# A minibinder against a bacterial DUF3850 protein, mutation by mutation

The target is a bacterial DUF3850 domain-containing protein: MVHKKKILEKYANAKLSGKKPWEIRKNDCNYQVDDWIQFTVIDNETKEPTGRTYSSKIKYIFEGGEYGLEKGFCIMTLD

The starting design is a three-helix minibinder of 67 residues: MLSLAQLRERFRAIQASAAAGDGEEDEDKFQDDLAEYEAQVREYQRSKGLPTGPYAFLPFLMALLNQ

Predicted structure:
């Protein structure tokens, strides 16, 4: 499965440099391990697409509803 | 700088706002709120001499929410 999402350029840069190894997202797409997320990088200020895209594979997912994370949210490790 | 109780309530409010929202604009707001929140947590961690590296946020958050 490939999910399509946007990401601000500053967060894309942090992720790709290894400074942000985790994601917390609303689980409105039924994210599963081994799914892909295709990110469209958007400008921090204008929010318009920069022309960059990249994909990351979901390696691990922790679904909400326990341990302080609300239902409908998840924590993911992306590759 | 927020207190522990304020940090807990802020994260709960961020989740509540995202849960009430719909569509693409709400996801952008959620990620922006999380980034601001992460910075507030980092300020707290720094003020208390706690770890602030890229892997310090989730353990801190999980402990905070399970109090």
């Amino acid at each position: 499965m490939v999910h399509k999402k946007k990401i601000l350029e500053k967060y894309a840069n942090a992720k790709l440099s290894g400074k942000k190894p985790w994601e917390i997202r609303k689980n409105d797409c039924n994210y599963q391990v081994d799914d892909w997320i295709q990110f469209t990088v958007i400008d921090n200020e204008t929010k318009e697409p920069t022309g960059r895209t990249y994909s990351s594979k979901i390696k691990y997912i922790f679904e909400g509803g326990e341990y302080g994370l609300e239902k409908g949210f998840c924590i993911m490790t992306l590759d | 700088m927020l207190s522990l109780a304020q940090l807990r309530e802020r994260f709960r409010a961020i989740q509540a706002s995202a849960a009430a929202g719909d569509g693409e604009e709400d996801e952008d707001k959620f990620q922006d709120d999380l980034a601001e929140y992460e910075a507030q947590v980092r300020e707290y961690q720094r003020s208390k001499g706690l770890p602030t590296g890229p892997y310090a946020f989730l353990p801190f958050l999980m402990a905070l929410l399970n109090q």

The site centres on hydrophobic side chains from the target's strands: Trp22, Ile24, Phe73 and Ile75. The binder covers them mainly with Ala18 and Ala19 of helix 1, Phe30, Leu34 and Glu38 of helix 2, and Phe57, Leu58 and Met62 of helix 3. Binder Gln15 and Gln31 hydrogen-bond to the target's backbone, and charged target residues, including Lys6, Lys19, Arg25 and Glu70, border the patch.

All structures and outcomes here are computed predictions, and none has been checked by experiment. Mutations always refer to the binder, and each candidate is built from, and compared with, the best design so far.

## 1. P54A

P54A leaves the modelled interface about as good as before. Binder Pro54, in the loop before helix 3, rests against target Lys19, whereas alanine only grazes that residue and its neighbours. The proline contact seems to contribute little. With no clear gain, the starting design stays.

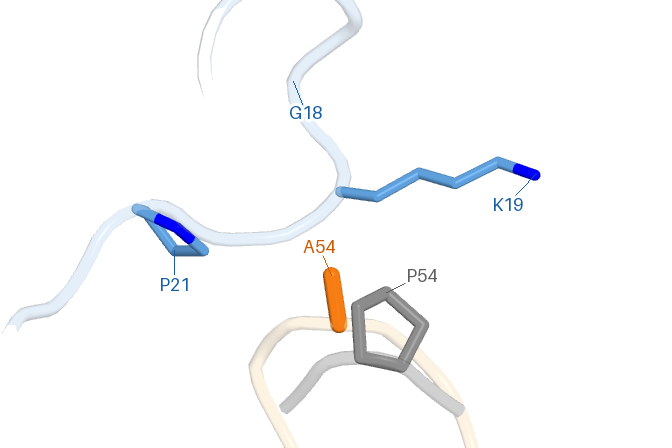
P54A beside target Gly18, Lys19 and Pro21, with the old side chain in gray, the new one in orange and target residues in blue. These views use one predicted model apiece and draw its polar contacts as dashes; the text goes by what most predictions agree on, which may be fewer bonds.

## 2. Q15Y+G21E+Q31E

The predicted effect of Q15Y+G21E+Q31E is negative. All three original residues form hydrogen bonds: binder Gln15 to the backbone of target Glu70, binder Gly21 through its own backbone to target Lys26, and binder Gln31 to the backbone of target Ile24. The candidate cannot be placed reliably, so its contacts are unknown. Glutamate lacks glutamine's amide donor, which may matter at position 31, but no single mutation can be blamed.

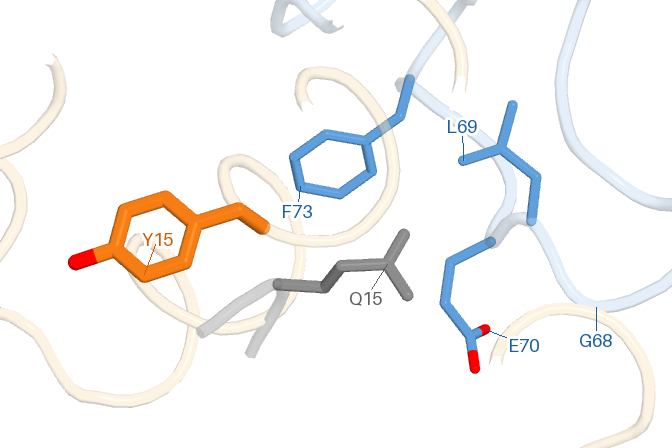
Q15Y, laid onto the earlier design's pose, near target Gly68, Leu69, Glu70 and Phe73.

## 3. E24D+P54K

By the score, E24D+P54K is level with the starting design. Binder Asp24 forms a salt bridge with target Lys6, which the glutamate simply lay against. Binder Lys54 still touches target Lys19 and adds a hydrogen bond to the backbone of target Gly18. Such polar contacts at the rim compete with water, perhaps explaining the lack of gain. Neither mutation is kept.

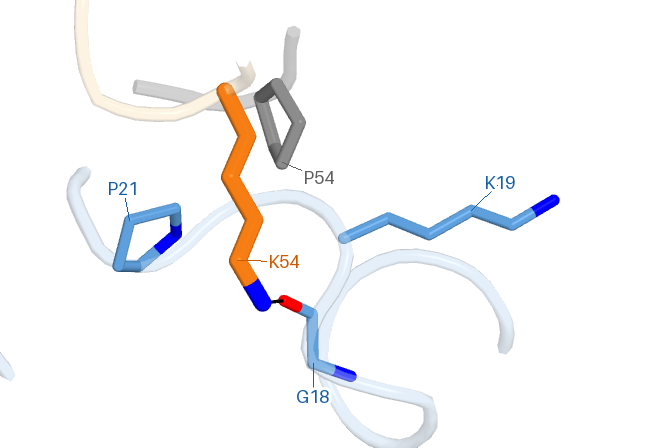
P54K with target Gly18, Lys19 and Pro21.

## 4. A18V+F30Y+Q31S

A18V+F30Y+Q31S is predicted to destabilize the complex. Binder Ala18 and Phe30 both lie against target Phe73, and the phenylalanine also meets target Ile24 and Arg25. The larger replacements could crowd this region, and serine may be too short to make binder Gln31's hydrogen bond. Without a trustworthy model of the new complex, these remain guesses.

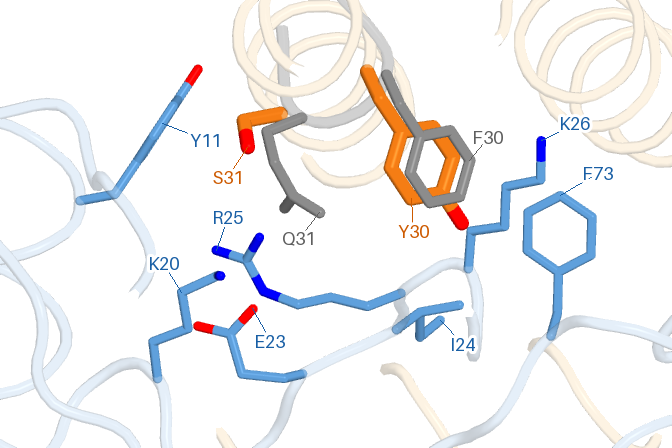
F30Y and Q31S among target residues including Tyr11, Ile24, Arg25 and Phe73.

## 5. L58I

With L58I, the modelled interface improves. In helix 3, isoleucine touches target Trp22 and Ile75, just as leucine does. The new contacts appear in helix 2: binder Leu34 now meets target Trp22, binder Glu38 hydrogen-bonds to that tryptophan, and binder Asp28 reaches target Leu8. Moving the side chain's branch point may let the helices settle more closely onto the hydrophobic patch. L58I is carried forward into the best design so far.

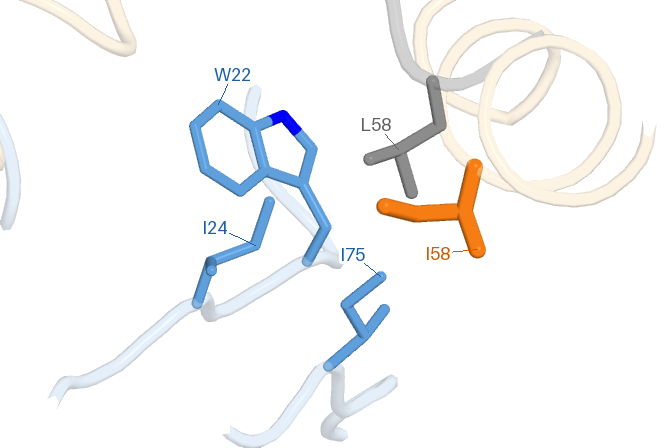
L58I with target Trp22, Ile24 and Ile75.

## 6. F11Y+E24D+D32V

F11Y+E24D+D32V is inferior by the score. In the L58I design, binder Asp32 forms a salt bridge with target Lys10 and a hydrogen bond with target Tyr11; valine exchanges these for contact with target Leu8. Binder Tyr11 only brushes target Ile24 and Leu69, where phenylalanine packs, and binder position 24 loses its salt bridge to target Lys6. Any of these losses could contribute.

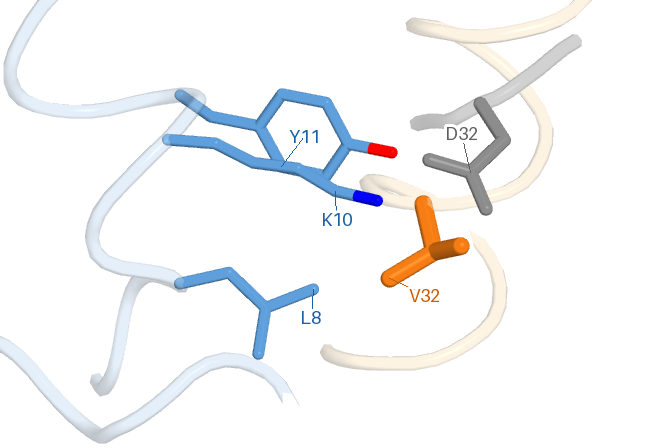
D32V beside target Leu8, Lys10 and Tyr11.

## 7. Q15K+A19Y+D32E

The predicted effect of Q15K+A19Y+D32E is strongly negative. In the best design so far, binder Gln15 hydrogen-bonds to the backbone of target Gly68 and Glu70, binder Ala19 touches target Phe73, and binder Asp32 pairs with target Lys10. Every replacement is larger, so crowding is possible, but the candidate has no dependable placement from which to read a cause.

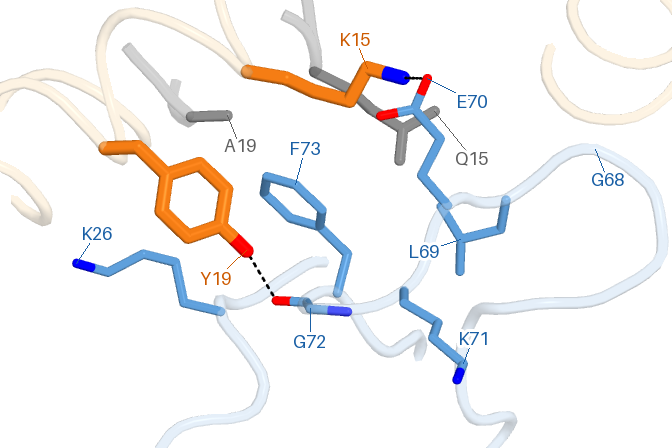
Q15K and A19Y near target Lys26 and the stretch from Gly68 to Phe73.

## 8. A19I+D32L+M62V

The modelled interface deteriorates sharply with A19I+D32L+M62V. Binder Ile19 adds target Glu70 to its contact with Phe73, while binder position 62 shifts from target Phe62 to Tyr67. Binder Leu32 hardly reaches target Lys10 and Tyr11, and its side chain cannot form aspartate's polar bonds. That loss echoes candidate 6, though binder Leu34 also parts from target Trp22, so the cause may be shared.

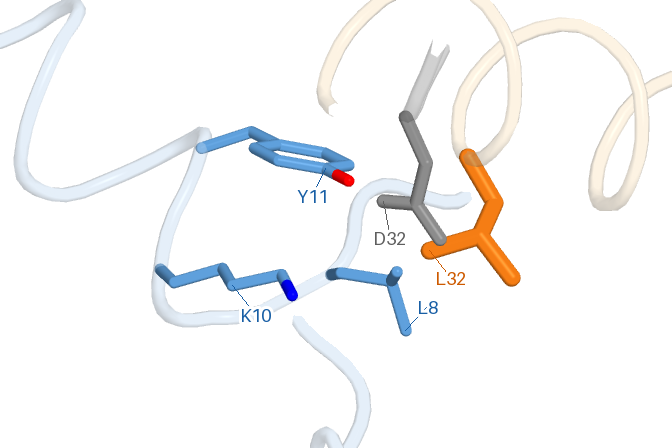
D32L with target Leu8, Lys10 and Tyr11.

## 9. F30M+Q31F

F30M+Q31F is predicted to destabilize the complex. Binder Met30 stays against target Arg25 and Phe73 but leaves Ile24. Binder Phe31 lies against target Tyr11 and Arg25, yet its ring cannot replace glutamine's hydrogen bond to the target's Ile24 backbone. Both mutations thus let go of the same strand residue, a plausible reason for the decline.

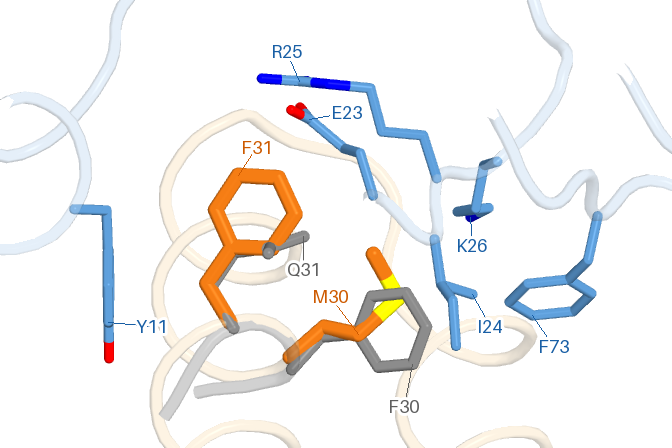
F30M and Q31F near target Tyr11, Ile24, Arg25 and Phe73.

## 10. A5K

The predicted effect of A5K is neutral. Neither alanine nor lysine at this helix 1 position makes lasting contact with the target, so the added charge apparently has no partner. The mutation is not kept.

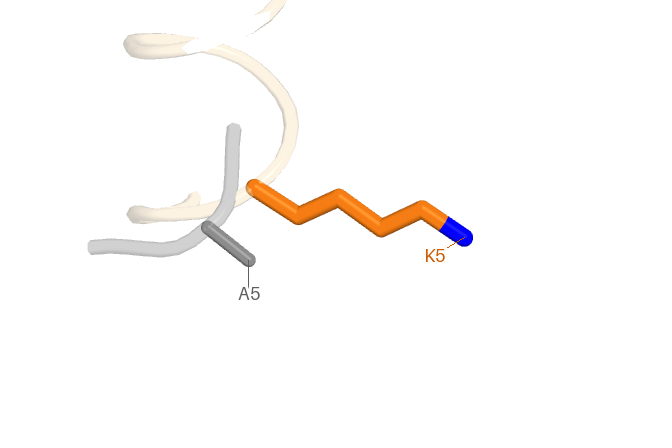
A5K, with no target residue close enough to draw.

## 11. Q15R+A19W+E24Y

By the score, Q15R+A19W+E24Y is inferior. Binder Arg15 gains a salt bridge to target Glu70 but gives up glutamine's hydrogen bonds to the target backbone. Binder Trp19 covers target Gly72 and Phe73, and binder Tyr24 trades a salt bridge for packing against target Lys6, Ile42 and Lys47. Meanwhile, binder Phe30 loses target Arg25, suggesting that the added bulk may disturb the existing fit.

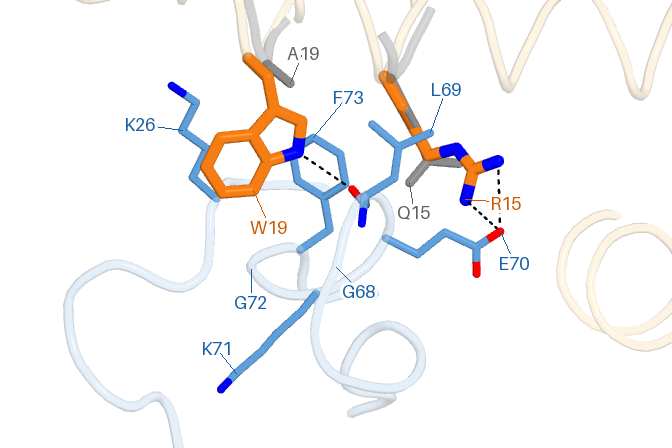
Q15R and A19W with target residues including Glu70, Gly72 and Phe73.

## 12. E38I

With E38I, the modelled interface deteriorates. Binder Glu38, in helix 2, both leans on target Trp22 and hydrogen-bonds to it. Isoleucine keeps only the packing, and binder Leu34 loses touch with the same ring. Tryptophan is largely hydrophobic but carries an NH donor, so a partner that can also accept a hydrogen bond may suit it better.

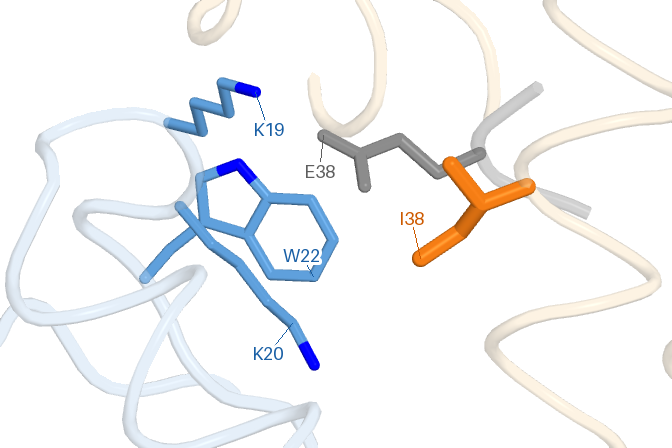
E38I beside target Lys19, Lys20 and Trp22.

## 13. A18I+Q31W+D32M

A18I+Q31W+D32M is far inferior by the score. It enlarges binder Ala18 beside target Phe73 and removes the polar groups that link binder Gln31 to target Ile24, and binder Asp32 to target Lys10 and Tyr11. Crowding and lost bonds are both plausible, but the predicted arrangement is too uncertain to distinguish them.

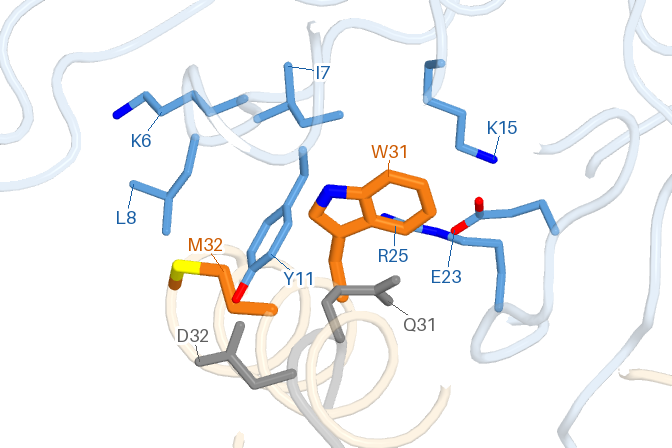
Q31W and D32M among target residues including Leu8, Tyr11, Glu23 and Arg25.

## 14. Q15T

Q15T is predicted neither to stabilize nor to destabilize the complex appreciably. Binder Gln15 looks important, hydrogen-bonding to the backbone of target Gly68 and Glu70 and lying along that loop. Threonine retains only the contact with target Phe73, at no evident cost. Those hydrogen bonds therefore seem dispensable, and their loss alone is unlikely to explain candidates 2, 7 and 11. Glutamine stays.

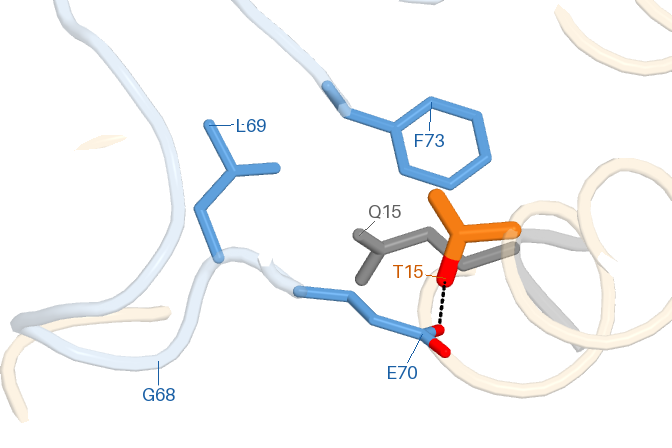
Q15T with target Gly68, Leu69, Glu70 and Phe73.

## 15. Q31R

Q31R has a strongly negative predicted effect. Arginine still touches target Tyr11 and even forms a salt bridge with target Glu23. However, it loses the hydrogen bond to the backbone of target Ile24 and brings positive charge close to target Arg25. This single mutation shows that binder position 31 is sensitive in the models. The lost bond could be common to every replacement tried here, with repulsion an extra penalty for arginine.

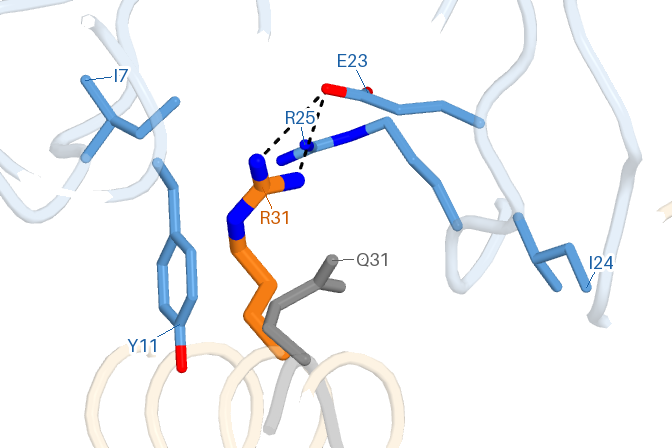
Q31R near target Tyr11, Glu23, Ile24 and Arg25.

## 16. E24D+D28L+D32E

E24D+D28L+D32E is predicted to destabilize the complex. Binder Asp24 and Glu32 preserve the salt bridges to target Lys6 and Lys10. Binder Leu28 meets target Lys6 and Ile42, giving up aspartate's contact with target Leu8 and salt bridge with target Lys47. Nearby, binder Gln31 no longer packs against target Tyr11, nor binder Leu34 against target Trp22. Helix 2 may sit less well, though the responsible mutation is unclear.

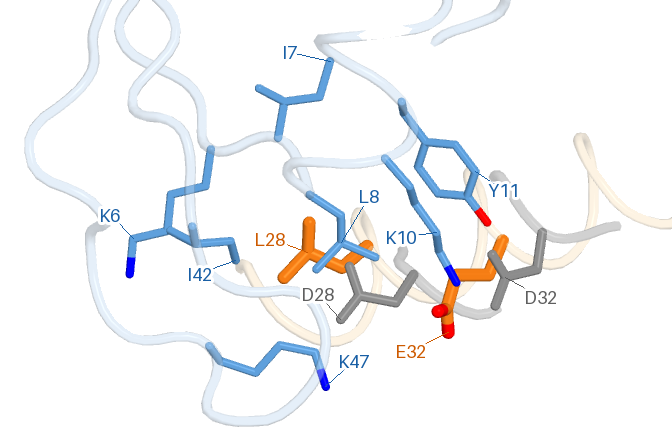
D32E and D28L with target residues including Lys6, Leu8, Lys10, Ile42 and Lys47.

## 17. F30L

F30L is about equal by the score. Leucine only skims target Ile24, Arg25 and Phe73, which the aromatic ring covers, while binder Ile58 gains contact with target Ile24 and may compensate. A smaller hydrophobic residue seems tolerable here, but phenylalanine is retained.

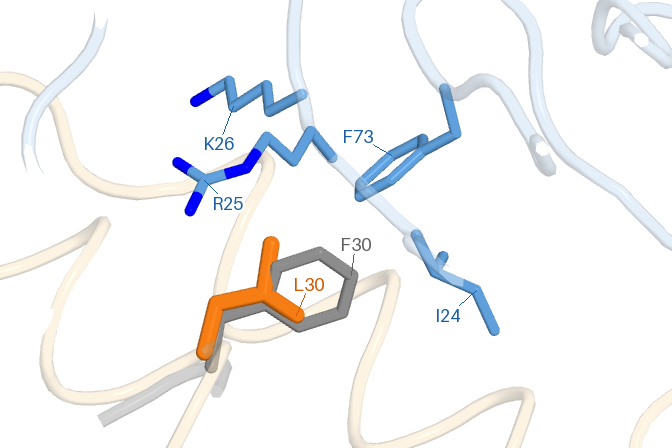
F30L beside target Ile24, Arg25, Lys26 and Phe73.

## 18. D28F+Y37F

D28F+Y37F is predicted to stabilize the complex. Binder Phe28 gives up the salt bridge to target Lys47 and instead packs against target Leu8, Ile42 and Lys47. Aliphatic side chains and a lysine's hydrocarbon stem can make a good seat for a ring, and unlike the leucine in candidate 16, phenylalanine keeps hold of target Leu8. Binder position 37 has no persistent target contact before or after, so D28F is the likelier contributor, although it is not tested alone. Both mutations are carried forward.

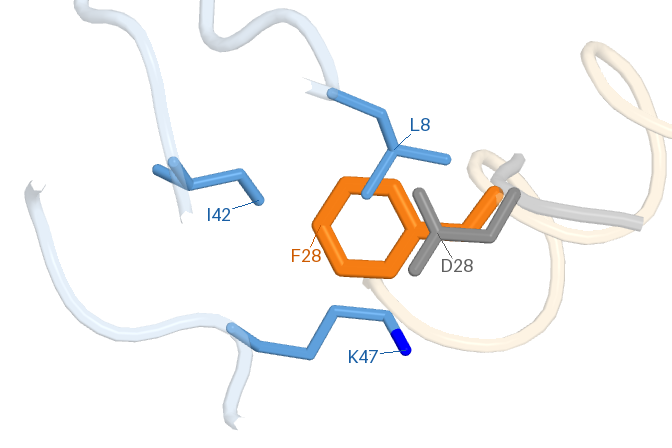
D28F with target Leu8, Ile42 and Lys47.

## 19. R42K+K48Q+P59I

R42K+K48Q+P59I is superior by the score. None of these binder positions touches the target consistently, before or after, so direct contacts do not explain the gain. Elsewhere, binder Tyr55 reaches target Thr77, the backbones of binder Leu65 and target Gly68 form a hydrogen bond, and the backbone of binder Gln31 bonds to target Tyr11. Binder Glu38 loses its hydrogen bond to target Trp22, so that bond is evidently not essential. Replacing proline might make helix 3 more regular, but the mutations' effects cannot be separated. All three are kept.

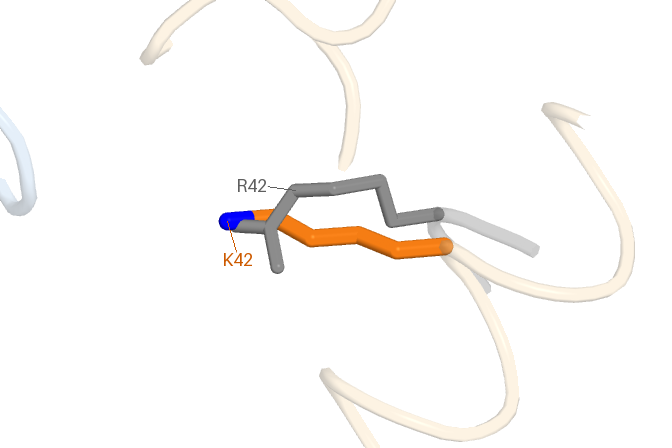
R42K, with no target residue near enough to be shown.

## The final design

The best design overall carries D28F+Y37F+R42K+K48Q+L58I+P59I. It is far superior to the start by the score, and its interface is predicted with confidence.

Its sequence is: MLSLAQLRERFRAIQASAAAGDGEEDEFKFQDDLAEFEAQVKEYQRSQGLPTGPYAFIIFLMALLNQ

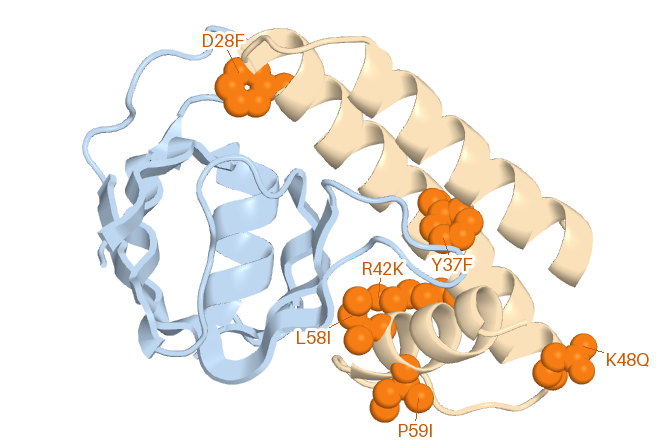
The whole final complex, with the target in pale blue, the binder in pale orange and side chains that differ from the start as orange spheres.

## What this target wants from a binder

The predictions favor hydrophobic cover for target Trp22, Ile24, Phe73 and Ile75, supplied by binder Phe30, Leu34, Phe57 and Ile58. Isoleucine is preferred to leucine at binder position 58, while position 30 tolerates leucine. An aromatic ring at binder position 28 appears to suit target Leu8, Ile42 and Lys47, though that evidence comes from a paired change.

Among polar residues, the models favor glutamine at binder position 31, bonded to the backbone of target Ile24, and glutamate over isoleucine at binder position 38, beside target Trp22. Binder Glu24, Glu27 and Asp32 complement target Lys6, Arg25 and Lys10, respectively. Every candidate replacing binder Asp32 fares worse, although each carries other mutations too.

The predictions argue against positive charge at binder position 31 and, less directly, against enlarging binder Ala18 and Ala19 beside target Phe73. Binder position 15 accepts threonine, but larger residues there appear only in inferior candidates. Extra polar contacts at binder positions 24 and 54 bring no evident benefit, whereas changes away from the interface can improve the modelled fit.